# Side-chain changes in an antibody Fv directed at a DUF433 domain-containing protein

The target was a DUF433 domain-containing protein.

Target sequence: MNNITIDPTIRFGKPTIKGTRITVEEVIGALAGGMDFAEITKEYGLTKNQILFAVKYVAGWMQGEVTQKYEMLARC

Starting Fv, numbered sequentially along each chain: VH: EVQLVQSGGDLVQPGGSLRLSCAVSGFIVSEYEPTWVRQAPGRGLEWVSLIDHDGGTAYADSVKGRFTISRDNSKNTLYLQMNSLRVEDTAVYYCARLPINGKKEDDEDYWGQGTLVTVSS VL: DIQMTQSPSALSASVGDRVTITCQASQDVGNFLNWYQQKPGKAPKLLIYDAKKLETGVPSRFSGGGSGTDFTFTISSLQPEDIATYYCHQDYKDPSTFGQGTKVELK

Predicted structure:
Amino acid sequence: MNNITIDPTIRFGKPTIKGTRITVEEVIGALAGGMDFAEITKEYGLTKNQILFAVKYVAGWMQGEVTQKYEMLARC
Amino acid sequence: EVQLVQSGGDLVQPGGSLRLSCAVSGFIVSEYEPTWVRQAPGRGLEWVSLIDHDGGTAYADSVKGRFTISRDNSKNTLYLQMNSLRVEDTAVYYCARLPINGKKEDDEDYWGQGTLVTVSS
Amino acid sequence: DIQMTQSPSALSASVGDRVTITCQASQDVGNFLNWYQQKPGKAPKLLIYDAKKLETGVPSRFSGGGSGTDFTFTISSLQPEDIATYYCHQDYKDPSTFGQGTKVELK
């Protein structure tokens, strides 16, 4: 899904939520720092779905890493 | 209290170099994305450069390759190194902290007093 | 680069008049549009951010409107202290860019 933008003219090409300049890293950092969704909505002006786009993006990276690891083991 | 105190403006010849300084108090420069904005006499505002908290830099095409933004975190000071100066670089230069859109708690602007750079033969 | 075009470049109005300035972006900037006021010899001052939001301490006679590519700035009842040059500014994409400015003068 194209809910995340990677554009070198926005935040130096860091992944951002489409239509914003808020980075995935900033959203994940806010959650890790203990902010809940309501606080992030107030701070960044993001909807619940936009916060979840950031979370899903990171989760997708994790799944890709796991898949690649299993492919390596199958070759051995 | 936030203050941005500028220095380093001068009269220089075309092809010369100059370094502008912006000493900051009231916030930590490395936690924000401070910016240089210039205004030629009788003209509008022109964004010049920005440095983000990770040290990433961006420049207007008109200055790219000639100007370098930097900061010294130990002095809480922002710099603009200007090389290969041209007559069209003549302007009042402002350092600023501008709001980052999409963050409601960062909605205030702060500006230095401006410093004049004149490039003339 | 995103070009910002203001209209008009200058205007004259009387105290109490409604003043409207428009700003057009060459590409969609969402709500990432700010309005600055600048008086001669002074640094600019932010009035409106995120297209429509008033900065703290800004009088309610100032307002912003629009989104995407077409934006408006309105002074509902011009006061003598509002004589200044006004700039729109997009901060969606680098480089951020300013409009050419609109000089507001007393008639």

All structures and effects on binding were computed rather than measured.

## 1. CDR-H3 and CDR-L3 together

Heavy-chain G102Q and K103G, combined with light-chain Y92A, gave a candidate predicted to bind worse than the starting design. Neither could be placed reliably on the target, so contacts offered no explanation. The starting design remained the template.

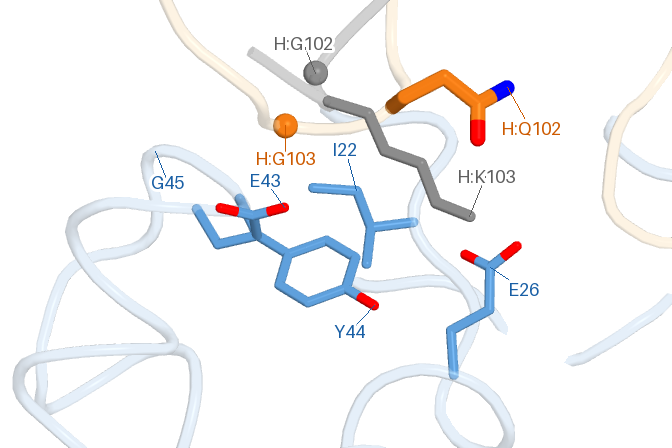
Heavy-chain G102Q and K103G (old side chains gray, new orange) with target I22, E26, E43, Y44 and G45 (blue). In every panel, a dashed line is a polar contact in that particular model; the text goes by what most predictions agree on, which may be fewer bonds.

## 2. Heavy-chain K103G

Alone, heavy-chain K103G was predicted to bind far better, and this candidate became the template. The Fv now adopted a defined pose, with this CDR-H3 glycine grazing target R11, R21 and I22. Removing a long, positive side chain probably relieved crowding and repulsion near the two arginines.

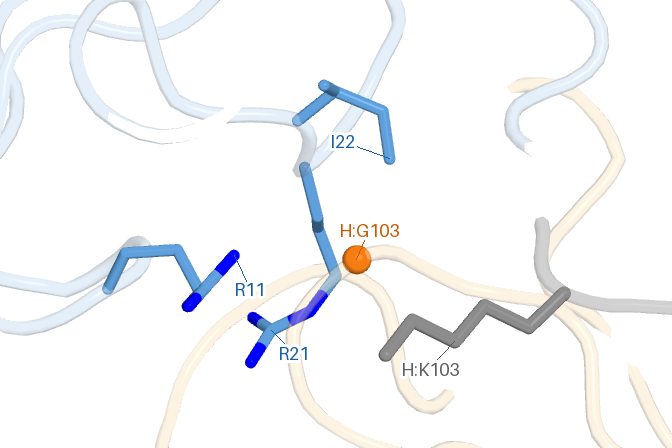
Heavy-chain K103G with target R11, R21 and I22, the old binder superimposed on the new pose.

## 3. Two arginines and a leucine

With heavy-chain G56R and I100R and light-chain Y92L, the Fv was predicted to bind better, and all three were carried forward. Heavy-chain R56 in CDR-H2 packed against target F12, and heavy-chain R100 against target R21, where their predecessors had made only glancing contact. Light-chain L92 preserved the tyrosine's packing on target I10 and R21 and its backbone hydrogen bond to R21. The added packing may have outweighed repulsion from target K14 and R21, although no single change could be credited.

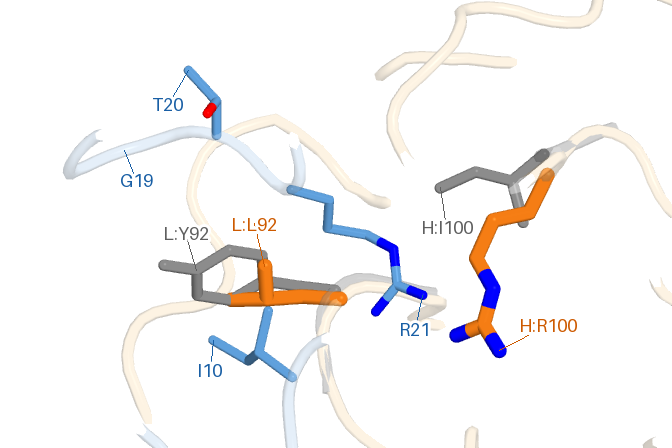
Light-chain Y92L and heavy-chain I100R with target I10, G19, T20 and R21.

## 4. Heavy-chain G102S

The heavy-chain G102S candidate was predicted to bind far worse than the template. The glycine backbone had hydrogen-bonded to target R21, whereas serine merely brushed target R11. That bond may require a loop conformation that glycine adopts most easily.

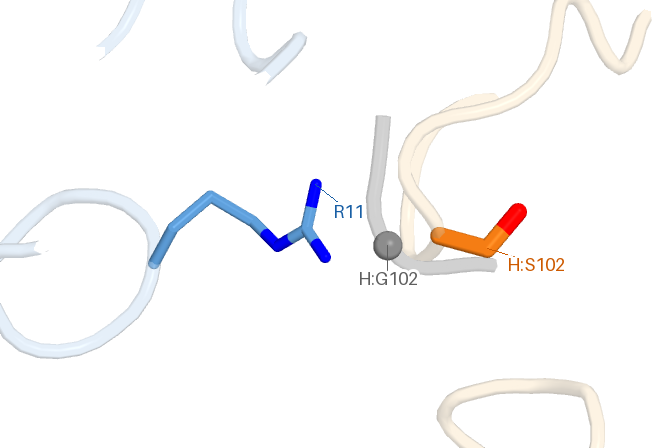
Heavy-chain G102S with target R11.

## 5. Heavy-chain R100V

Heavy-chain R100V made predicted binding much worse. Arginine had lain against target R21, but with valine no reliable pose emerged. A short, branched side chain presumably could not supply the same packing.

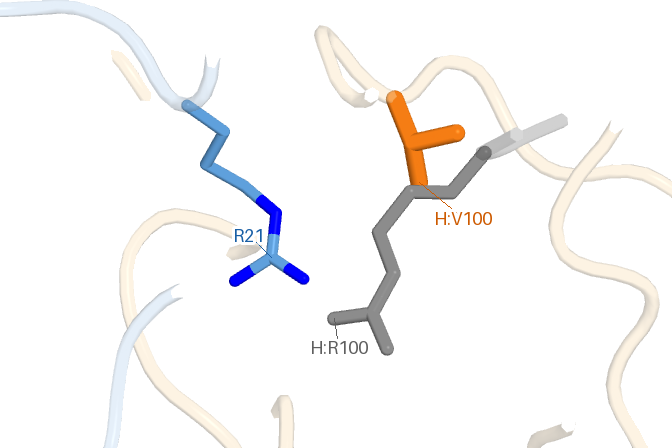
Heavy-chain R100V with target R21.

## 6. CDR-H2 and CDR-L1 together

A candidate carrying heavy-chain D52I and D54S and light-chain F32P was predicted to bind far worse. Heavy-chain I52 still packed against target F12, but S54 lacked the aspartate's salt bridge to target K14. Light-chain F32 had covered target T20 and R21, while proline only skimmed target G19. Either loss could have contributed.

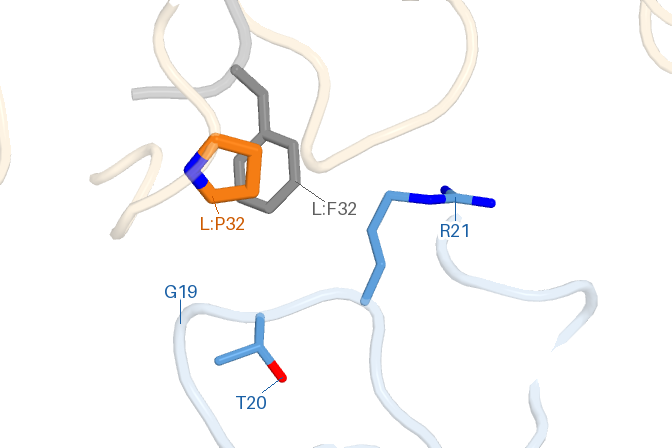
Light-chain F32P with target G19, T20 and R21.

## 7. Heavy-chain R100Q

Much worse binding was predicted for heavy-chain R100Q. Glutamine removed the like-charge pairing with target R21 but scarcely touched that residue, and the heavy-chain G102 hydrogen bond disappeared. Arginine's packing appeared to be worth more than its electrostatic cost.

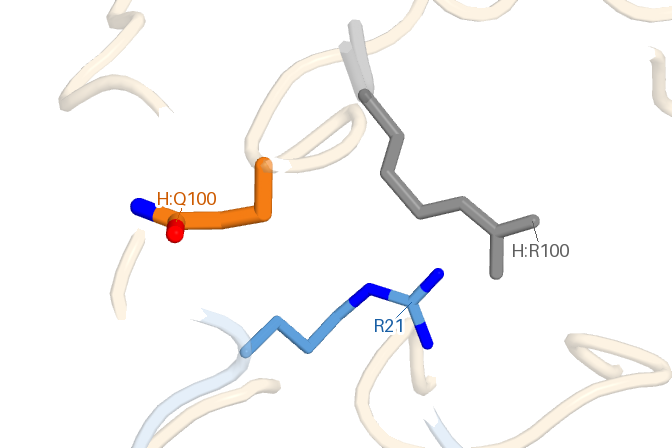
Heavy-chain R100Q with target R21.

## 8. Heavy-chain G103D

With heavy-chain G103D, the Fv was predicted to bind far worse. Glycine had lightly touched target R11, R21, I22 and E26. Aspartate formed a salt bridge with R11 but approached the negative E26, and heavy-chain R100, G102 and K104 each lost an interaction, suggesting that the loop had been displaced.

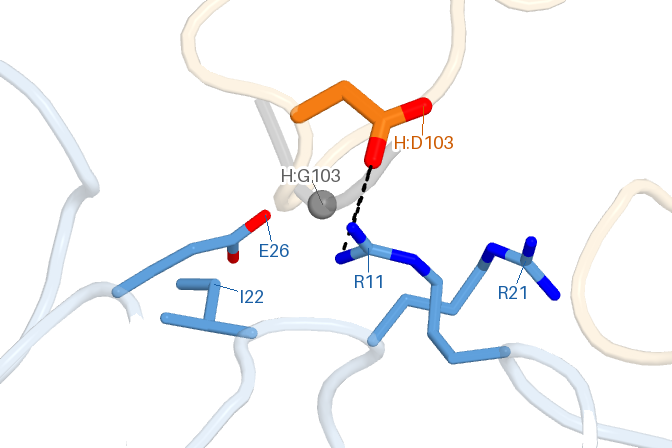
Heavy-chain G103D with target R11, R21, I22 and E26.

## 9. Light-chain D91E

Light-chain D91E produced a candidate predicted to bind much worse. Both acids made only marginal contact with target R21, so their own contacts did not explain the result. The effect may have been indirect, since heavy-chain R100 and G102 and light-chain L92 all lost interactions with that arginine.

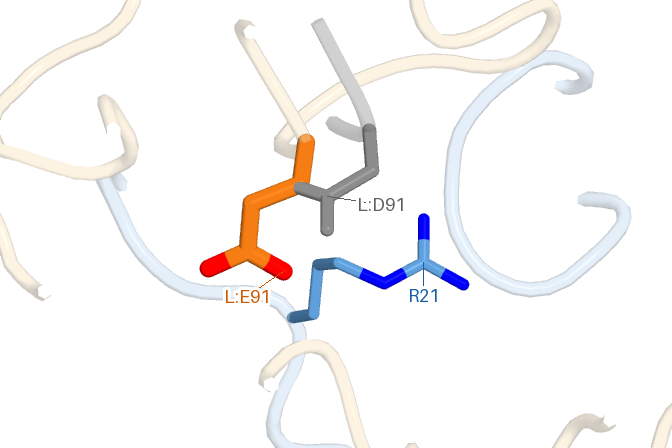
Light-chain D91E with target R21.

## 10. Heavy-chain G102Y

For heavy-chain G102Y, predicted binding was far worse. Tyrosine packed against target R11, but the glycine's hydrogen bond to target R21 was lost, as was the salt bridge between heavy-chain K104 and target E43. A large side chain, like the small serine, apparently disturbed the loop.

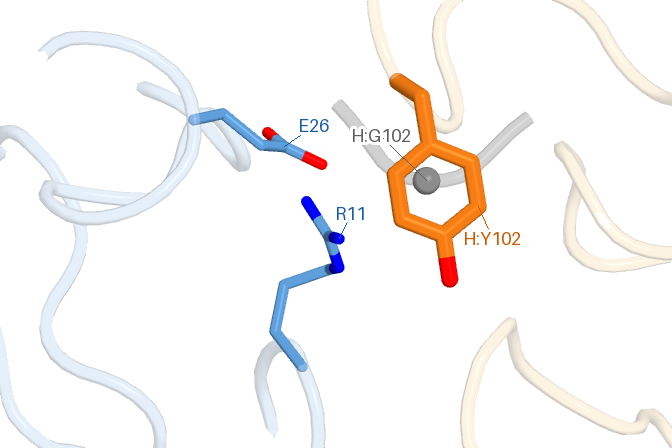
Heavy-chain G102Y with target R11 and E26.

## 11. CDR-H2 and CDR-H3 together

The combination of heavy-chain R56K, T57I and G102S was predicted to bind far worse. The first two changes left contact with target F12 much as before, while serine packed against target R21 without the glycine's hydrogen bond. G102S, already harmful alone, was the likeliest cause.

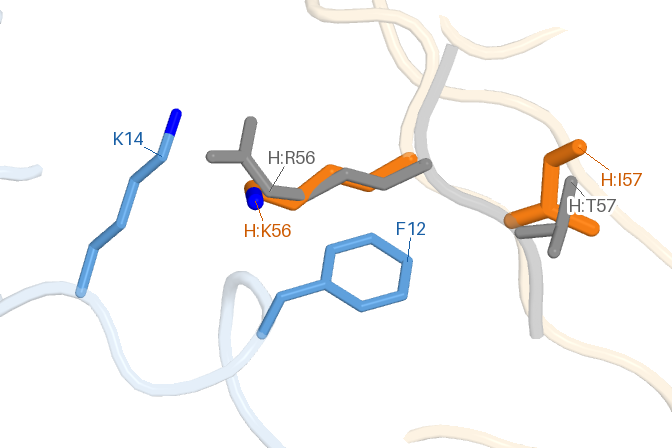
Heavy-chain R56K and T57I with target F12 and K14.

## 12. Heavy-chain G103S

Heavy-chain G103S led to much worse predicted binding. Serine left the glycine's place beside target R11, R21, I22 and E26 and instead grazed target E43 and Y44. The same neighbouring interactions were lost as with aspartate, implying little room for even a small side chain.

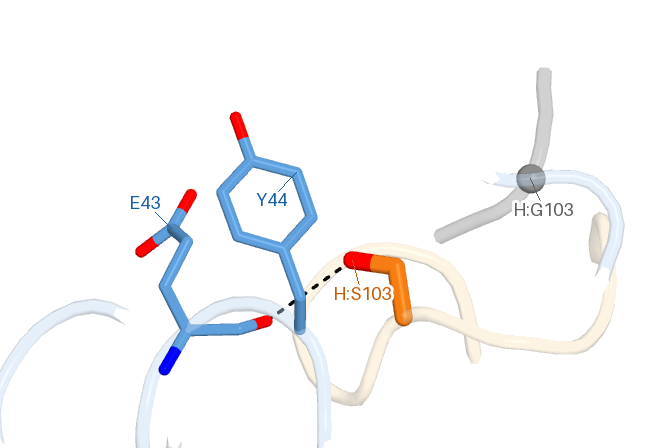
Heavy-chain G103S with target E43 and Y44, the old binder superimposed on the new pose.

## 13. Light-chain G30Y

The light-chain G30Y candidate was predicted to bind better and became the template. Glycine at this CDR-L1 position had made no persistent contact, whereas tyrosine rested on target G19. A target glycine leaves its backbone accessible to a flat ring, and this contact apparently outweighed the loss of light-chain L92 packing on target R21.

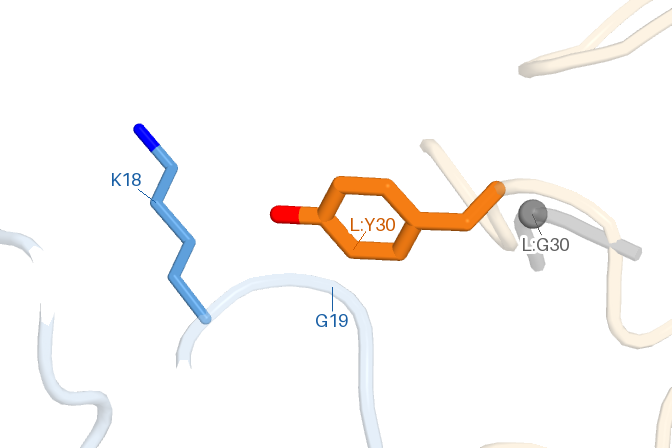
Light-chain G30Y with target K18 and G19.

## 14. Heavy-chain L50R

Heavy-chain L50R was predicted to bind far worse than the new template. Leucine in CDR-H2 had just reached target F12, whereas arginine brought positive charge near target R21. Heavy-chain R100 and G102 lost their interactions with R21, possibly because repulsion repositioned it.

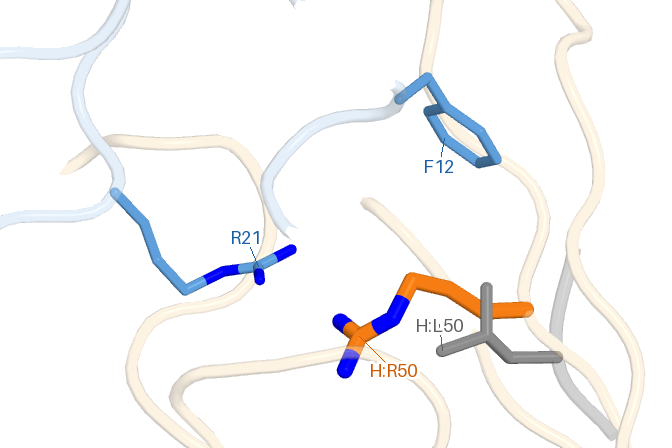
Heavy-chain L50R with target F12 and R21.

## 15. Three aromatic residues

Together, heavy-chain L50W and K104Y and light-chain L92Y made predicted binding much worse. Tryptophan packed more fully on target F12, and light-chain Y92 added packing on target R21. However, heavy-chain Y104 kept only the lysine's contact with target Y44, giving up the salt bridge to target E43, and the heavy-chain G102 hydrogen bond vanished. The individual effects could not be separated.

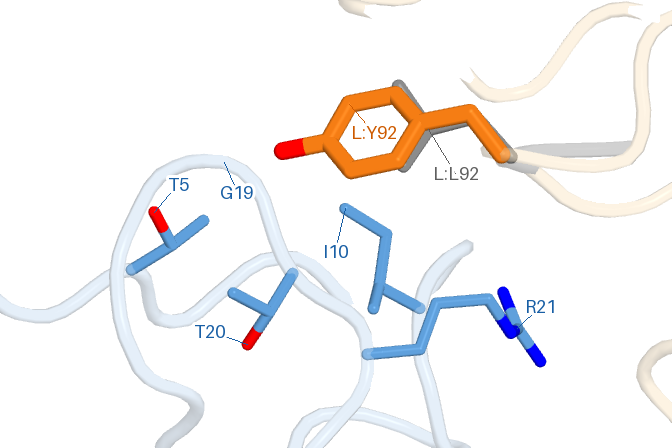
Light-chain L92Y with target T5, I10, G19, T20 and R21.

## 16. Light-chain D94H

With light-chain D94H, the Fv was predicted to bind far worse. Histidine retained the backbone hydrogen bond to target T9 and added packing on target F12. Heavy-chain R100 and G102, however, lost their hold on target R21, which probably cost more than the ring provided.

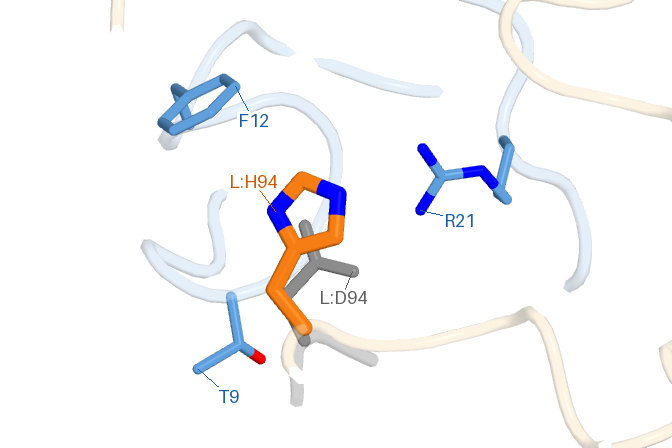
Light-chain D94H with target T9, F12 and R21.

## 17. Heavy-chain R100Y

Far worse binding was predicted for heavy-chain R100Y. Unlike arginine, which had packed against target R21, tyrosine found no lasting contact. Considered with valine and glutamine, this suggested a need for arginine's combination of flexible reach and a flat guanidinium group.

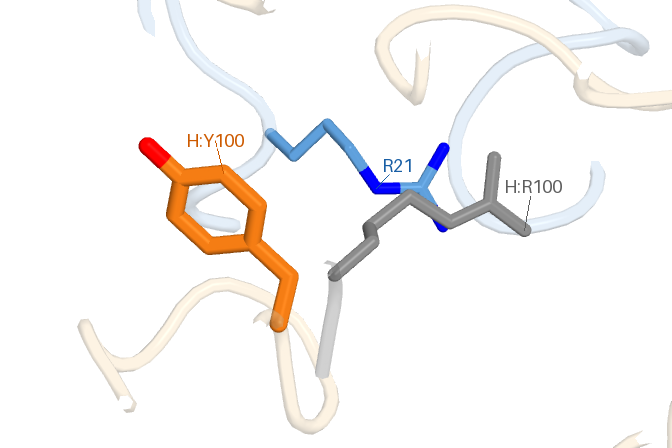
Heavy-chain R100Y with target R21.

## 18. Heavy-chain K104P

The heavy-chain K104P candidate was predicted to bind much worse. Proline still touched target Y44 but lost the lysine's packing and salt bridge with target E43 in the same helix. Its rigid backbone may also have distorted CDR-H3, since heavy-chain R100 and G102 lost interactions with target R21.

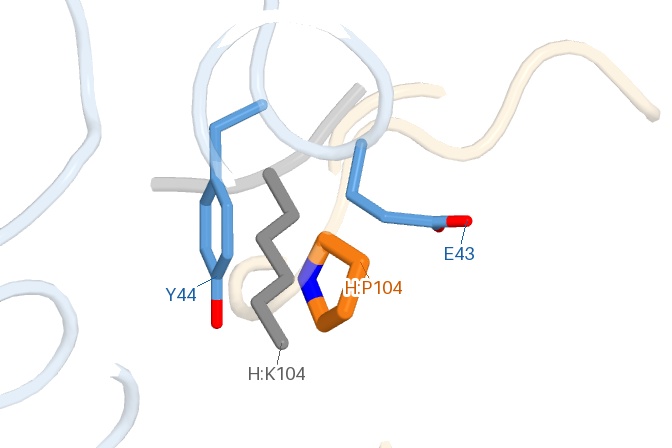
Heavy-chain K104P with target E43 and Y44, the old binder superimposed on the new pose.

## The final design and the target's preferences

Candidate 13 was the best overall and was predicted to bind far better than the starting design, with a confidently modelled interface. It carried heavy-chain G56R, I100R and K103G and light-chain G30Y and Y92L.

Final Fv: VH: EVQLVQSGGDLVQPGGSLRLSCAVSGFIVSEYEPTWVRQAPGRGLEWVSLIDHDGRTAYADSVKGRFTISRDNSKNTLYLQMNSLRVEDTAVYYCARLPRNGGKEDDEDYWGQGTLVTVSS VL: DIQMTQSPSALSASVGDRVTITCQASQDVYNFLNWYQQKPGKAPKLLIYDAKKLETGVPSRFSGGGSGTDFTFTISSLQPEDIATYYCHQDLKDPSTFGQGTKVELK

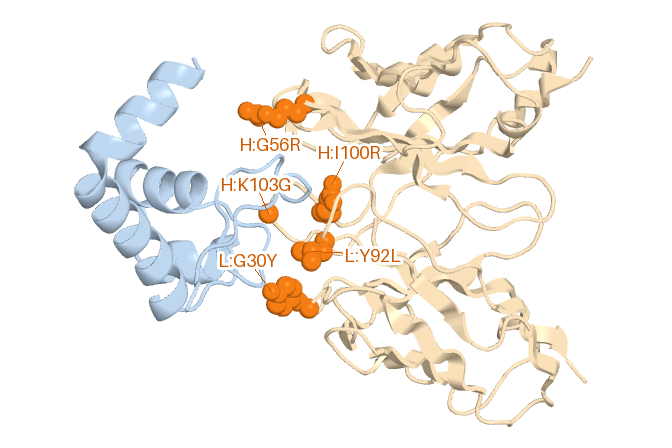
The final complex, with the target pale blue, the binder pale orange and side chains differing from the start as orange spheres.

The predictions favored a binder organized around target R21, with packing from heavy-chain R100 and the aromatic light-chain F32, and backbone hydrogen bonds from heavy-chain G102 and light-chain L92. In the heavy chain, they favored arginine at 100, glycines at 102 and 103, and a lysine at 104 reaching target E43 and Y44.

Around this centre, heavy-chain D52, R56 and A58 packed against target F12, and the acidic heavy-chain D54 paired with target K14. Light-chain K93 formed a salt bridge with target D7 and lay against T9 and I10, while the light-chain D94 backbone bonded to target T9. Tyrosine was favored over glycine at light-chain position 30, opposite target G19.

The predictions disfavored side chains at heavy-chain positions 102 and 103, arginine at heavy-chain 50, and the tested replacements of light-chain D91 and D94. Salt bridges from heavy-chain E33 and extra heavy-chain L50 packing on target F12 recurred in poorer candidates, so new contacts elsewhere did not appear to compensate for disturbing CDR-H3 around target R21.